Mutating a minibinder against a Streptomyces protein

The target is the mycothiol-dependent maleylpyruvate isomerase metal-binding domain-containing protein from Streptomyces.

Target sequence: MIAWLPQMLDSPAPDSAEIAAAGYYRPDDRFSPQTNATRIDLARNHAAECGNGAALADDFAAMWQRVDRLCRDQPENRVVRTRHGDAMLLSEFLITRVVEVAVHGLDLAEALECEPWLTAEAGMVVRELLLGSGQLDAVRELGWDEPTFLRKATGRAALDATETAQVERLGIQWLTLG

Starting binder sequence: MKSKEEIYLEAFKKSMEEAQKHREEIAKFAKEGGIALPSPEADLEEFLDFLIALGKYLRERKKQ

Modelled complex:
Amino acid sequence: MIAWLPQMLDSPAPDSAEIAAAGYYRPDDRFSPQTNATRIDLARNHAAECGNGAALADDFAAMWQRVDRLCRDQPENRVVRTRHGDAMLLSEFLITRVVEVAVHGLDLAEALECEPWLTAEAGMVVRELLLGSGQLDAVRELGWDEPTFLRKATGRAALDATETAQVERLGIQWLTLG
Amino acid sequence: MKSKEEIYLEAFKKSMEEAQKHREEIAKFAKEGGIALPSPEADLEEFLDFLIALGKYLRERKKQ
């Protein structure tokens, strides 16, 4: 059993942040097909140890309360070292956690036929991460709502020819998240 | 104006609330894909590893 968030917070804080959230997503082997296959294999190897749906419901409530308490107990500018070895502000690390929930939650929300699991404020933070602050005005010209932007930026929905031309004309590029 | 930490914690709270509403269906998808449910003591990273695996399975399931 690995409790990564408590372990990060129990470790001595690094002297300073080395990267922000965008730096977390720079291409390297953490997003390689080999590393992603390892993550899936680890989840599947855990299958024999986990309970049914009733246990799942209880675990989600308890997990959220633990996460909320741990983060609220930290000083405002807490720096952490991630399991990839990066030193980041806790707030920037939490941006990456919201991005992962939003992106992979799209597939689950679609299967469940419900709205993506993100507030409007969090959706704006995700857009700012993927585009950087300098592209937000150009992207507003596209007229996409948050779920639409996320689906298109992550390859879950296609751009049509008009959208492709407009994205190219405006010079819009977004981070690739793997 | 909400701080970054408040925004992130609210997003996690919403995610947990939605997951709890759909717990039986989530467990059914995970069983289909051979994906372990998070343990009772799972932390944020374990939950995200589960969500990543399940999301990838659901994308592949959709292509079939």

All structures and binding outcomes here are computer predictions, not measurements.

1. Problem: The binder's loop residue P40 grazes target R66, and I52 in helix 2 rests on target H104. Is P40I/I52V predicted to strengthen or weaken binding? Solution: Neither; predicted binding stays about the same. V52 keeps H104 and adds target R39, while I40 makes a backbone hydrogen bond to target D59. A smaller hydrophobic residue seems tolerated at 52. The start remains the best design so far.

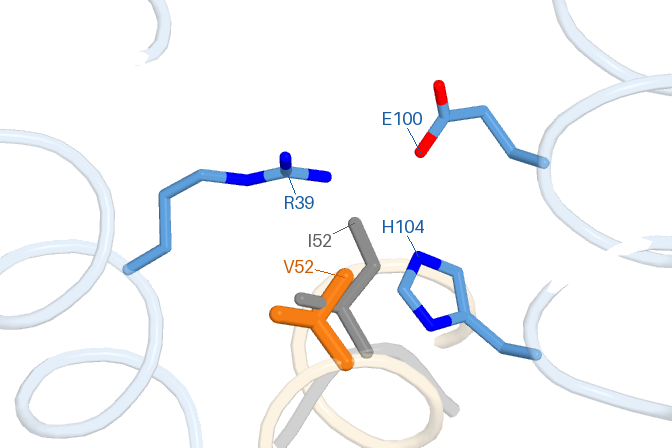
I52V beside target R39, E100 and H104, with the old side chain gray, the new one orange and target residues blue. In every panel, a dashed line is a polar contact in that particular model; the text counts only contacts that most of the models share.

2. Problem: In binder helix 1, Y8 contacts target S91, L94, I95, V98 and V125, and H22 meets target L112. Binder P38 (loop) touches target L56, and binder E46 (helix 2) grazes target M1 and I2. Does Y8V/H22W/P38H/E46Y hold the target more tightly? Solution: Seemingly not; its predicted grip loosens. The binder shifts, and V8 keeps only L94 and I95. Losing the ring may outweigh new contacts at the other three positions.

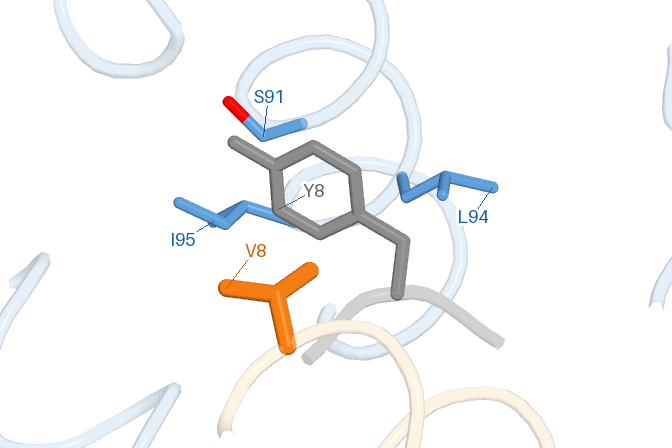
Y8V near target S91, L94 and I95, with the old binder overlaid on the new pose.

3. Problem: In binder helix 2, E45 touches target W4 and forms salt bridges with R83 and R97. Binder F50 has no steady partner, while H22 and I52 meet target L112 and H104, respectively. Does H22L/E45D/F50I/I52S cost any binding? Solution: Yes, a large loss is predicted. D45 keeps only the R97 bridge, and S52 still touches H104. Shorter reach at 45 or a less hydrophobic 52 could contribute.

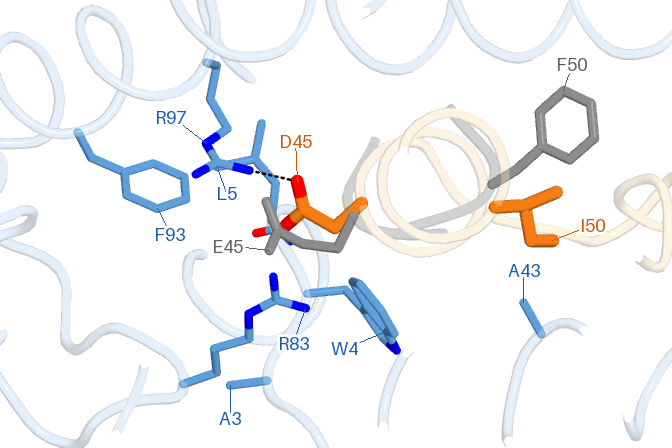
E45D/F50I with target residues including W4, A43, R83 and R97.

4. Problem: Binder L9 (helix 1) lies against target C71 and R72. Binder G34 and E41 (loop) and G55 (helix 2) brush target R44/A47, R66 and H104/D107, respectively. Which binds more strongly, L9Y/G34W/E41M/G55K or the best design so far? Solution: The best design so far, by a wide predicted margin. The variant cannot be placed reliably, so contacts offer no explanation. Bulky replacements for two glycines might crowd the interface.

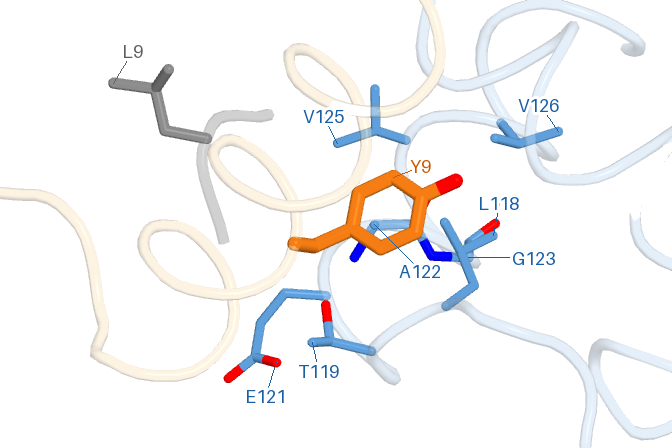
L9Y overlaid on the earlier design's pose, with target residues including L118, E121 and V125.

5. Problem: In binder helix 1, K14 touches target W117 and E25 touches target L112. Does K14W/E25F hurt binding? Solution: No, predicted binding is essentially unchanged. Both keep their partners, and W14 adds target T119. Some contacts with target F60 and W64 disappear, perhaps offsetting the added aromatic surface.

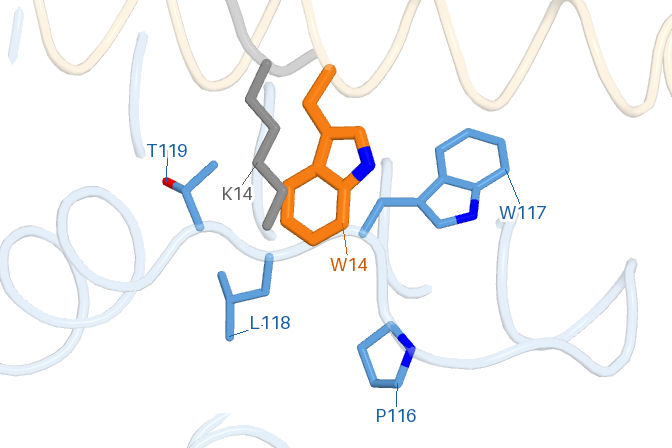
K14W beside target P116, W117, L118 and T119.

6. Problem: Binder L9 offers a hydrophobic side chain to target C71 and R72. Is L9E predicted to strengthen or weaken binding? Solution: It is predicted to strengthen it. The binder shifts, and E9 lies against target F60 and W64, hydrogen-bonding to the latter. That bond may favor the new placement. The mutation is carried forward.

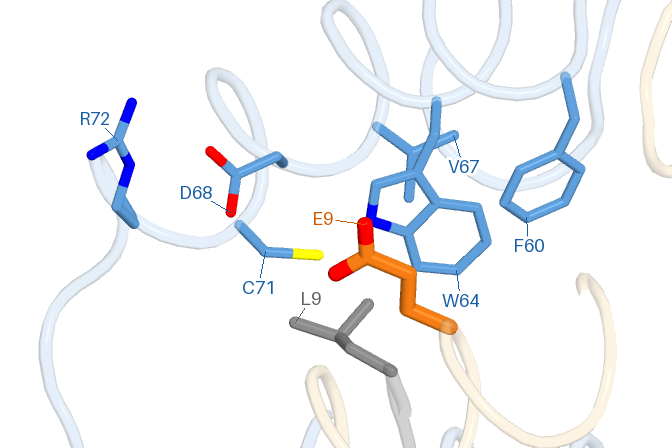
L9E with target residues including F60, W64, C71 and R72.

7. Problem: In binder helix 2, F47 now contacts target L56 and A57, and L58 contacts target L108 and A111. Does F47I/L58K hold on more tightly? Solution: Seemingly not; the modelled hold weakens. I47 meets target M63 instead, and K58 loses L108. Removing a ring and introducing a charge probably suit these nonpolar patches poorly, though the effects cannot be separated.

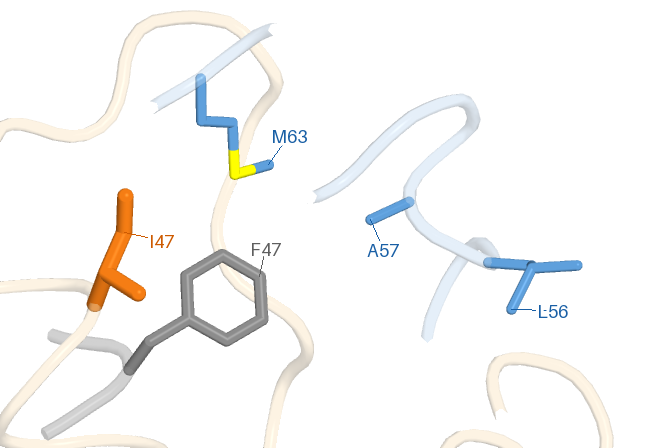
F47I beside target L56, A57 and M63.

8. Problem: Binder M16 (helix 1) touches target F60. Binder K56 (helix 2) contacts target I40 and H104, near the target's positively charged R39. Does M16F/K56L cost any binding? Solution: No, it gains predicted binding. F16 spreads across target A57 through F60 and M63, while L56 adds packing against target N36 and R39. Broader packing and relief of charge repulsion may both help. Both mutations are kept.

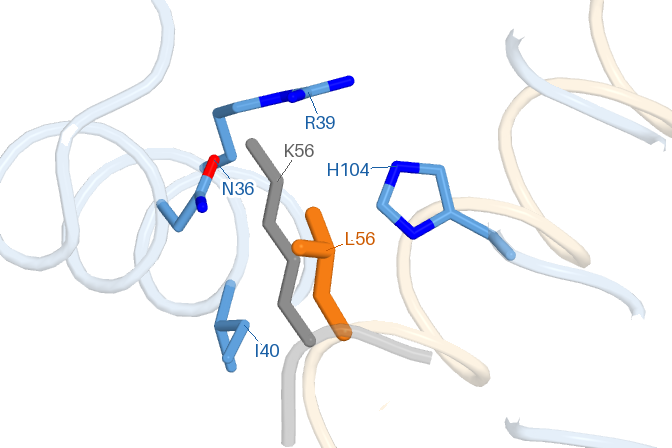
K56L among target N36, R39, I40 and H104.

9. Problem: Along binder helix 1, E9 hydrogen-bonds to target W64, S15 grazes target V101 and W117, F16 covers the target's F60 patch, and F29 meets target A111 and L112. How does E9L/S15Q/F16M/F29L rank against the best design so far? Solution: The variant is predicted to bind more strongly. Q15 contacts target V101, A102 and A122 and hydrogen-bonds to target T119 and the backbones of W117 and T119. The restored L9 and M16 meet target W64/C71/L94 and F60/V101, respectively, and L29 keeps F29's partners. Glutamine's reach plausibly helps, although it is not tested alone. All four mutations are carried forward.

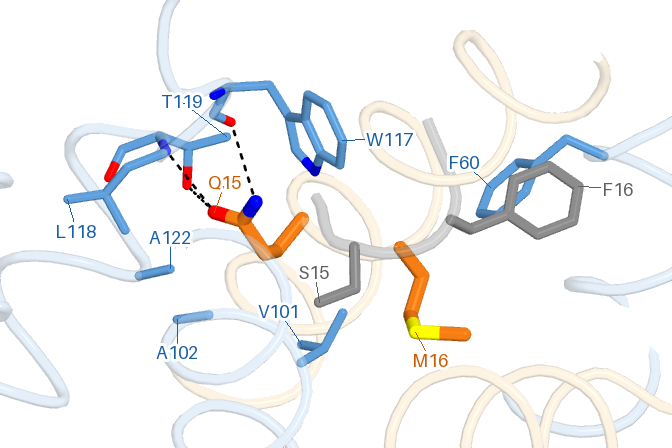
S15Q/F16M near target F60, V101, W117 and T119, with the old binder overlaid on the new pose.

10. Problem: Binder E25 touches target L112, and binder D49 (helix 2) forms a salt bridge with target R83. Does E25I/D49E hurt binding? Solution: No, computed binding hardly changes. I25 keeps L112, while E49 keeps its bridge and adds another to target R39. Preserving the existing partners may be enough. Neither mutation is kept.

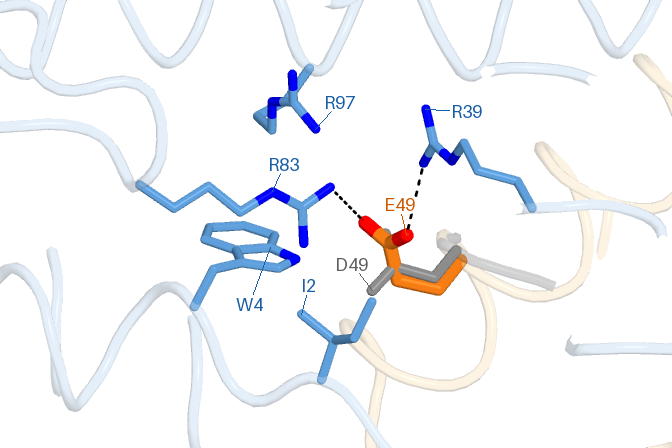
D49E with target I2, W4, R39, R83 and R97.

11. Problem: Binder A42, in the loop, only brushes target M63. Is A42I predicted to strengthen or weaken binding? Solution: It is predicted to weaken it. I42 also just brushes M63, so local contacts do not explain the loss. A branched side chain may strain the loop.

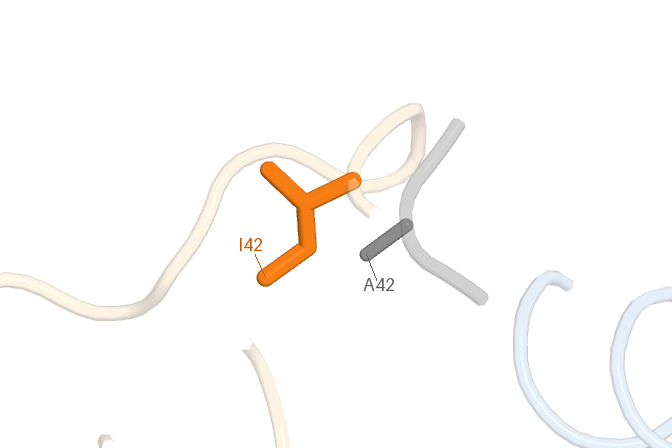
A42I, with no target residue close enough to be drawn.

12. Problem: Binder Q15 bonds to target W117 and T119, and nearby E17 touches target F60. In binder helix 2, D49 pairs with target R83, and A53 grazes target R39, I40 and A43. Does Q15H/E17V/D49Q/A53W grip more tightly? Solution: Seemingly not; its predicted grip slackens. H15 merely rests on W117, V17 scarcely reaches F60, and Q49 loses the salt bridge. The missing polar bonds probably outweigh W53's packing against target A43 and H46.

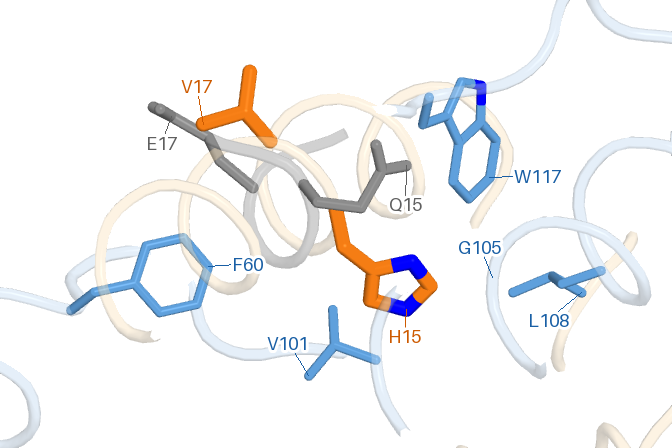
Q15H/E17V near target F60, V101 and W117, with the old binder overlaid on the new pose.

13. Problem: Binder E45 now sits against target W4 and L5. Does E45D cost any binding? Solution: No cost; predicted binding holds. D45 hydrogen-bonds to both backbones and adds target A3. Unlike in variant 3, E45 has no salt bridges to lose, which may explain the tolerance. The best design so far stands.

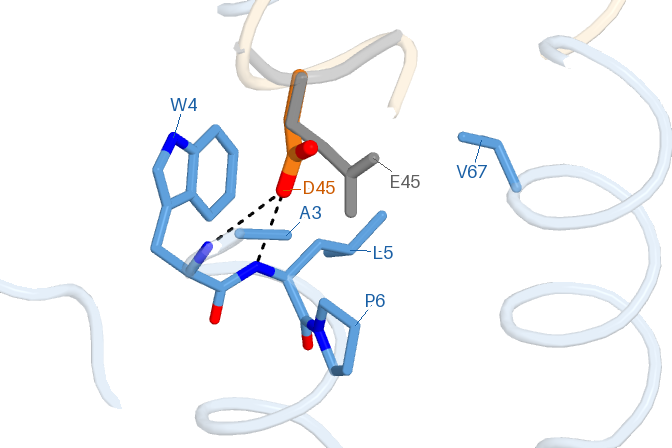
E45D beside target A3, W4, L5, P6 and V67.

14. Problem: The binder's loop residue P38 rests on target L56. Which binds more strongly, P38W or the best design so far? Solution: The best design so far is predicted to be stronger. W38 keeps L56 and adds target A57 and M63, which does not explain the decline. Proline may maintain the loop's shape, consistent with variant 2.

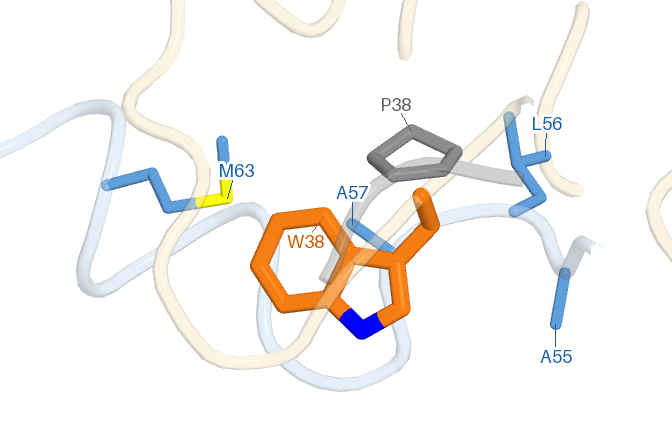
P38W beside target A55, L56, A57 and M63.

15. Problem: Binder Y8 contacts target S91, I95 and V125, and binder A36 (loop) shares a backbone hydrogen bond with target A43. Binder D49 pairs with target R83, and binder L56 meets target N36, R39, I40 and H104. Does Y8F/A36V/D49S/L56K hurt binding? Solution: Yes, predicted binding falls sharply. F8 keeps its partners, but V36 loses the backbone bond, S49 loses the salt bridge, and K56 returns a positive charge beside R39. Any of the last three could contribute.

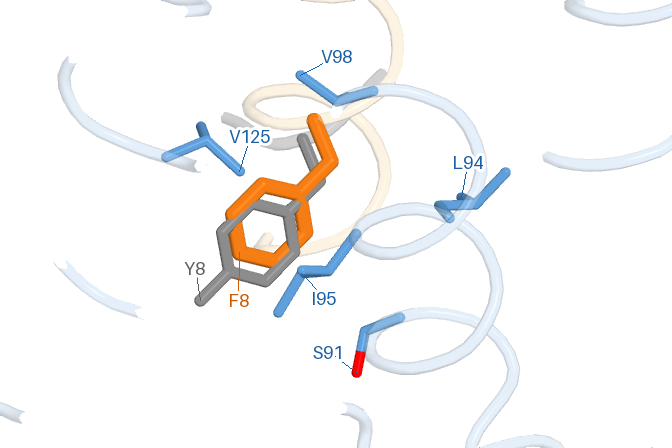
Y8F among target S91, L94, I95, V98 and V125.

The best design overall is variant 9, which differs from the start by S15Q/F29L/K56L and is predicted to bind far more strongly.

Final sequence: MKSKEEIYLEAFKKQMEEAQKHREEIAKLAKEGGIALPSPEADLEEFLDFLIALGLYLRERKKQ

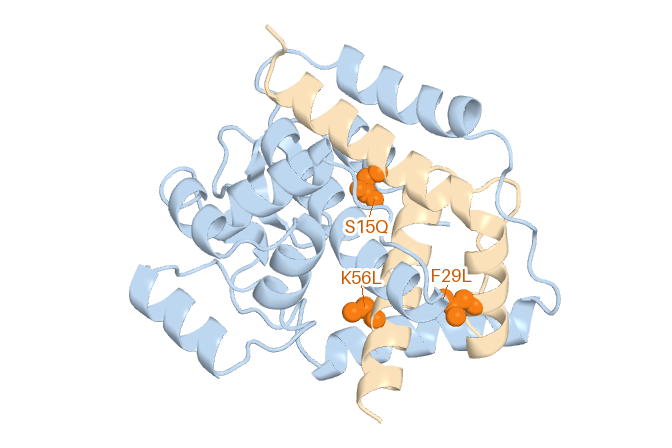
The final complex, with the target pale blue, the binder pale orange and side chains that differ from the start as orange spheres.

Much of the evidence comes from grouped mutations, so advice on single positions is tentative. In binder helix 1, the predictions favor an aromatic residue at 8 against target I95 and V125, and glutamine at 15 bonding to target W117 and T119. Binder F12, never varied, and M16 cover the target's hydrophobic F60, W64 and V101. Position 9 seems to depend on context: glutamate helps alone, yet the best design has leucine.

In binder helix 2, the predictions favor phenylalanine at 47 against target L56, an acid at 49 for target R83, a hydrophobic residue at 52 against target H104, and leucines at 56 and 58 against target I40 and L108, respectively. In the binder's loop, they favor keeping G34, A36, P38 and A42. They disfavor lysine at binder 56 or 58, a neutral residue at 49, and extra bulk at 38 or 42, even when that bulk adds contacts.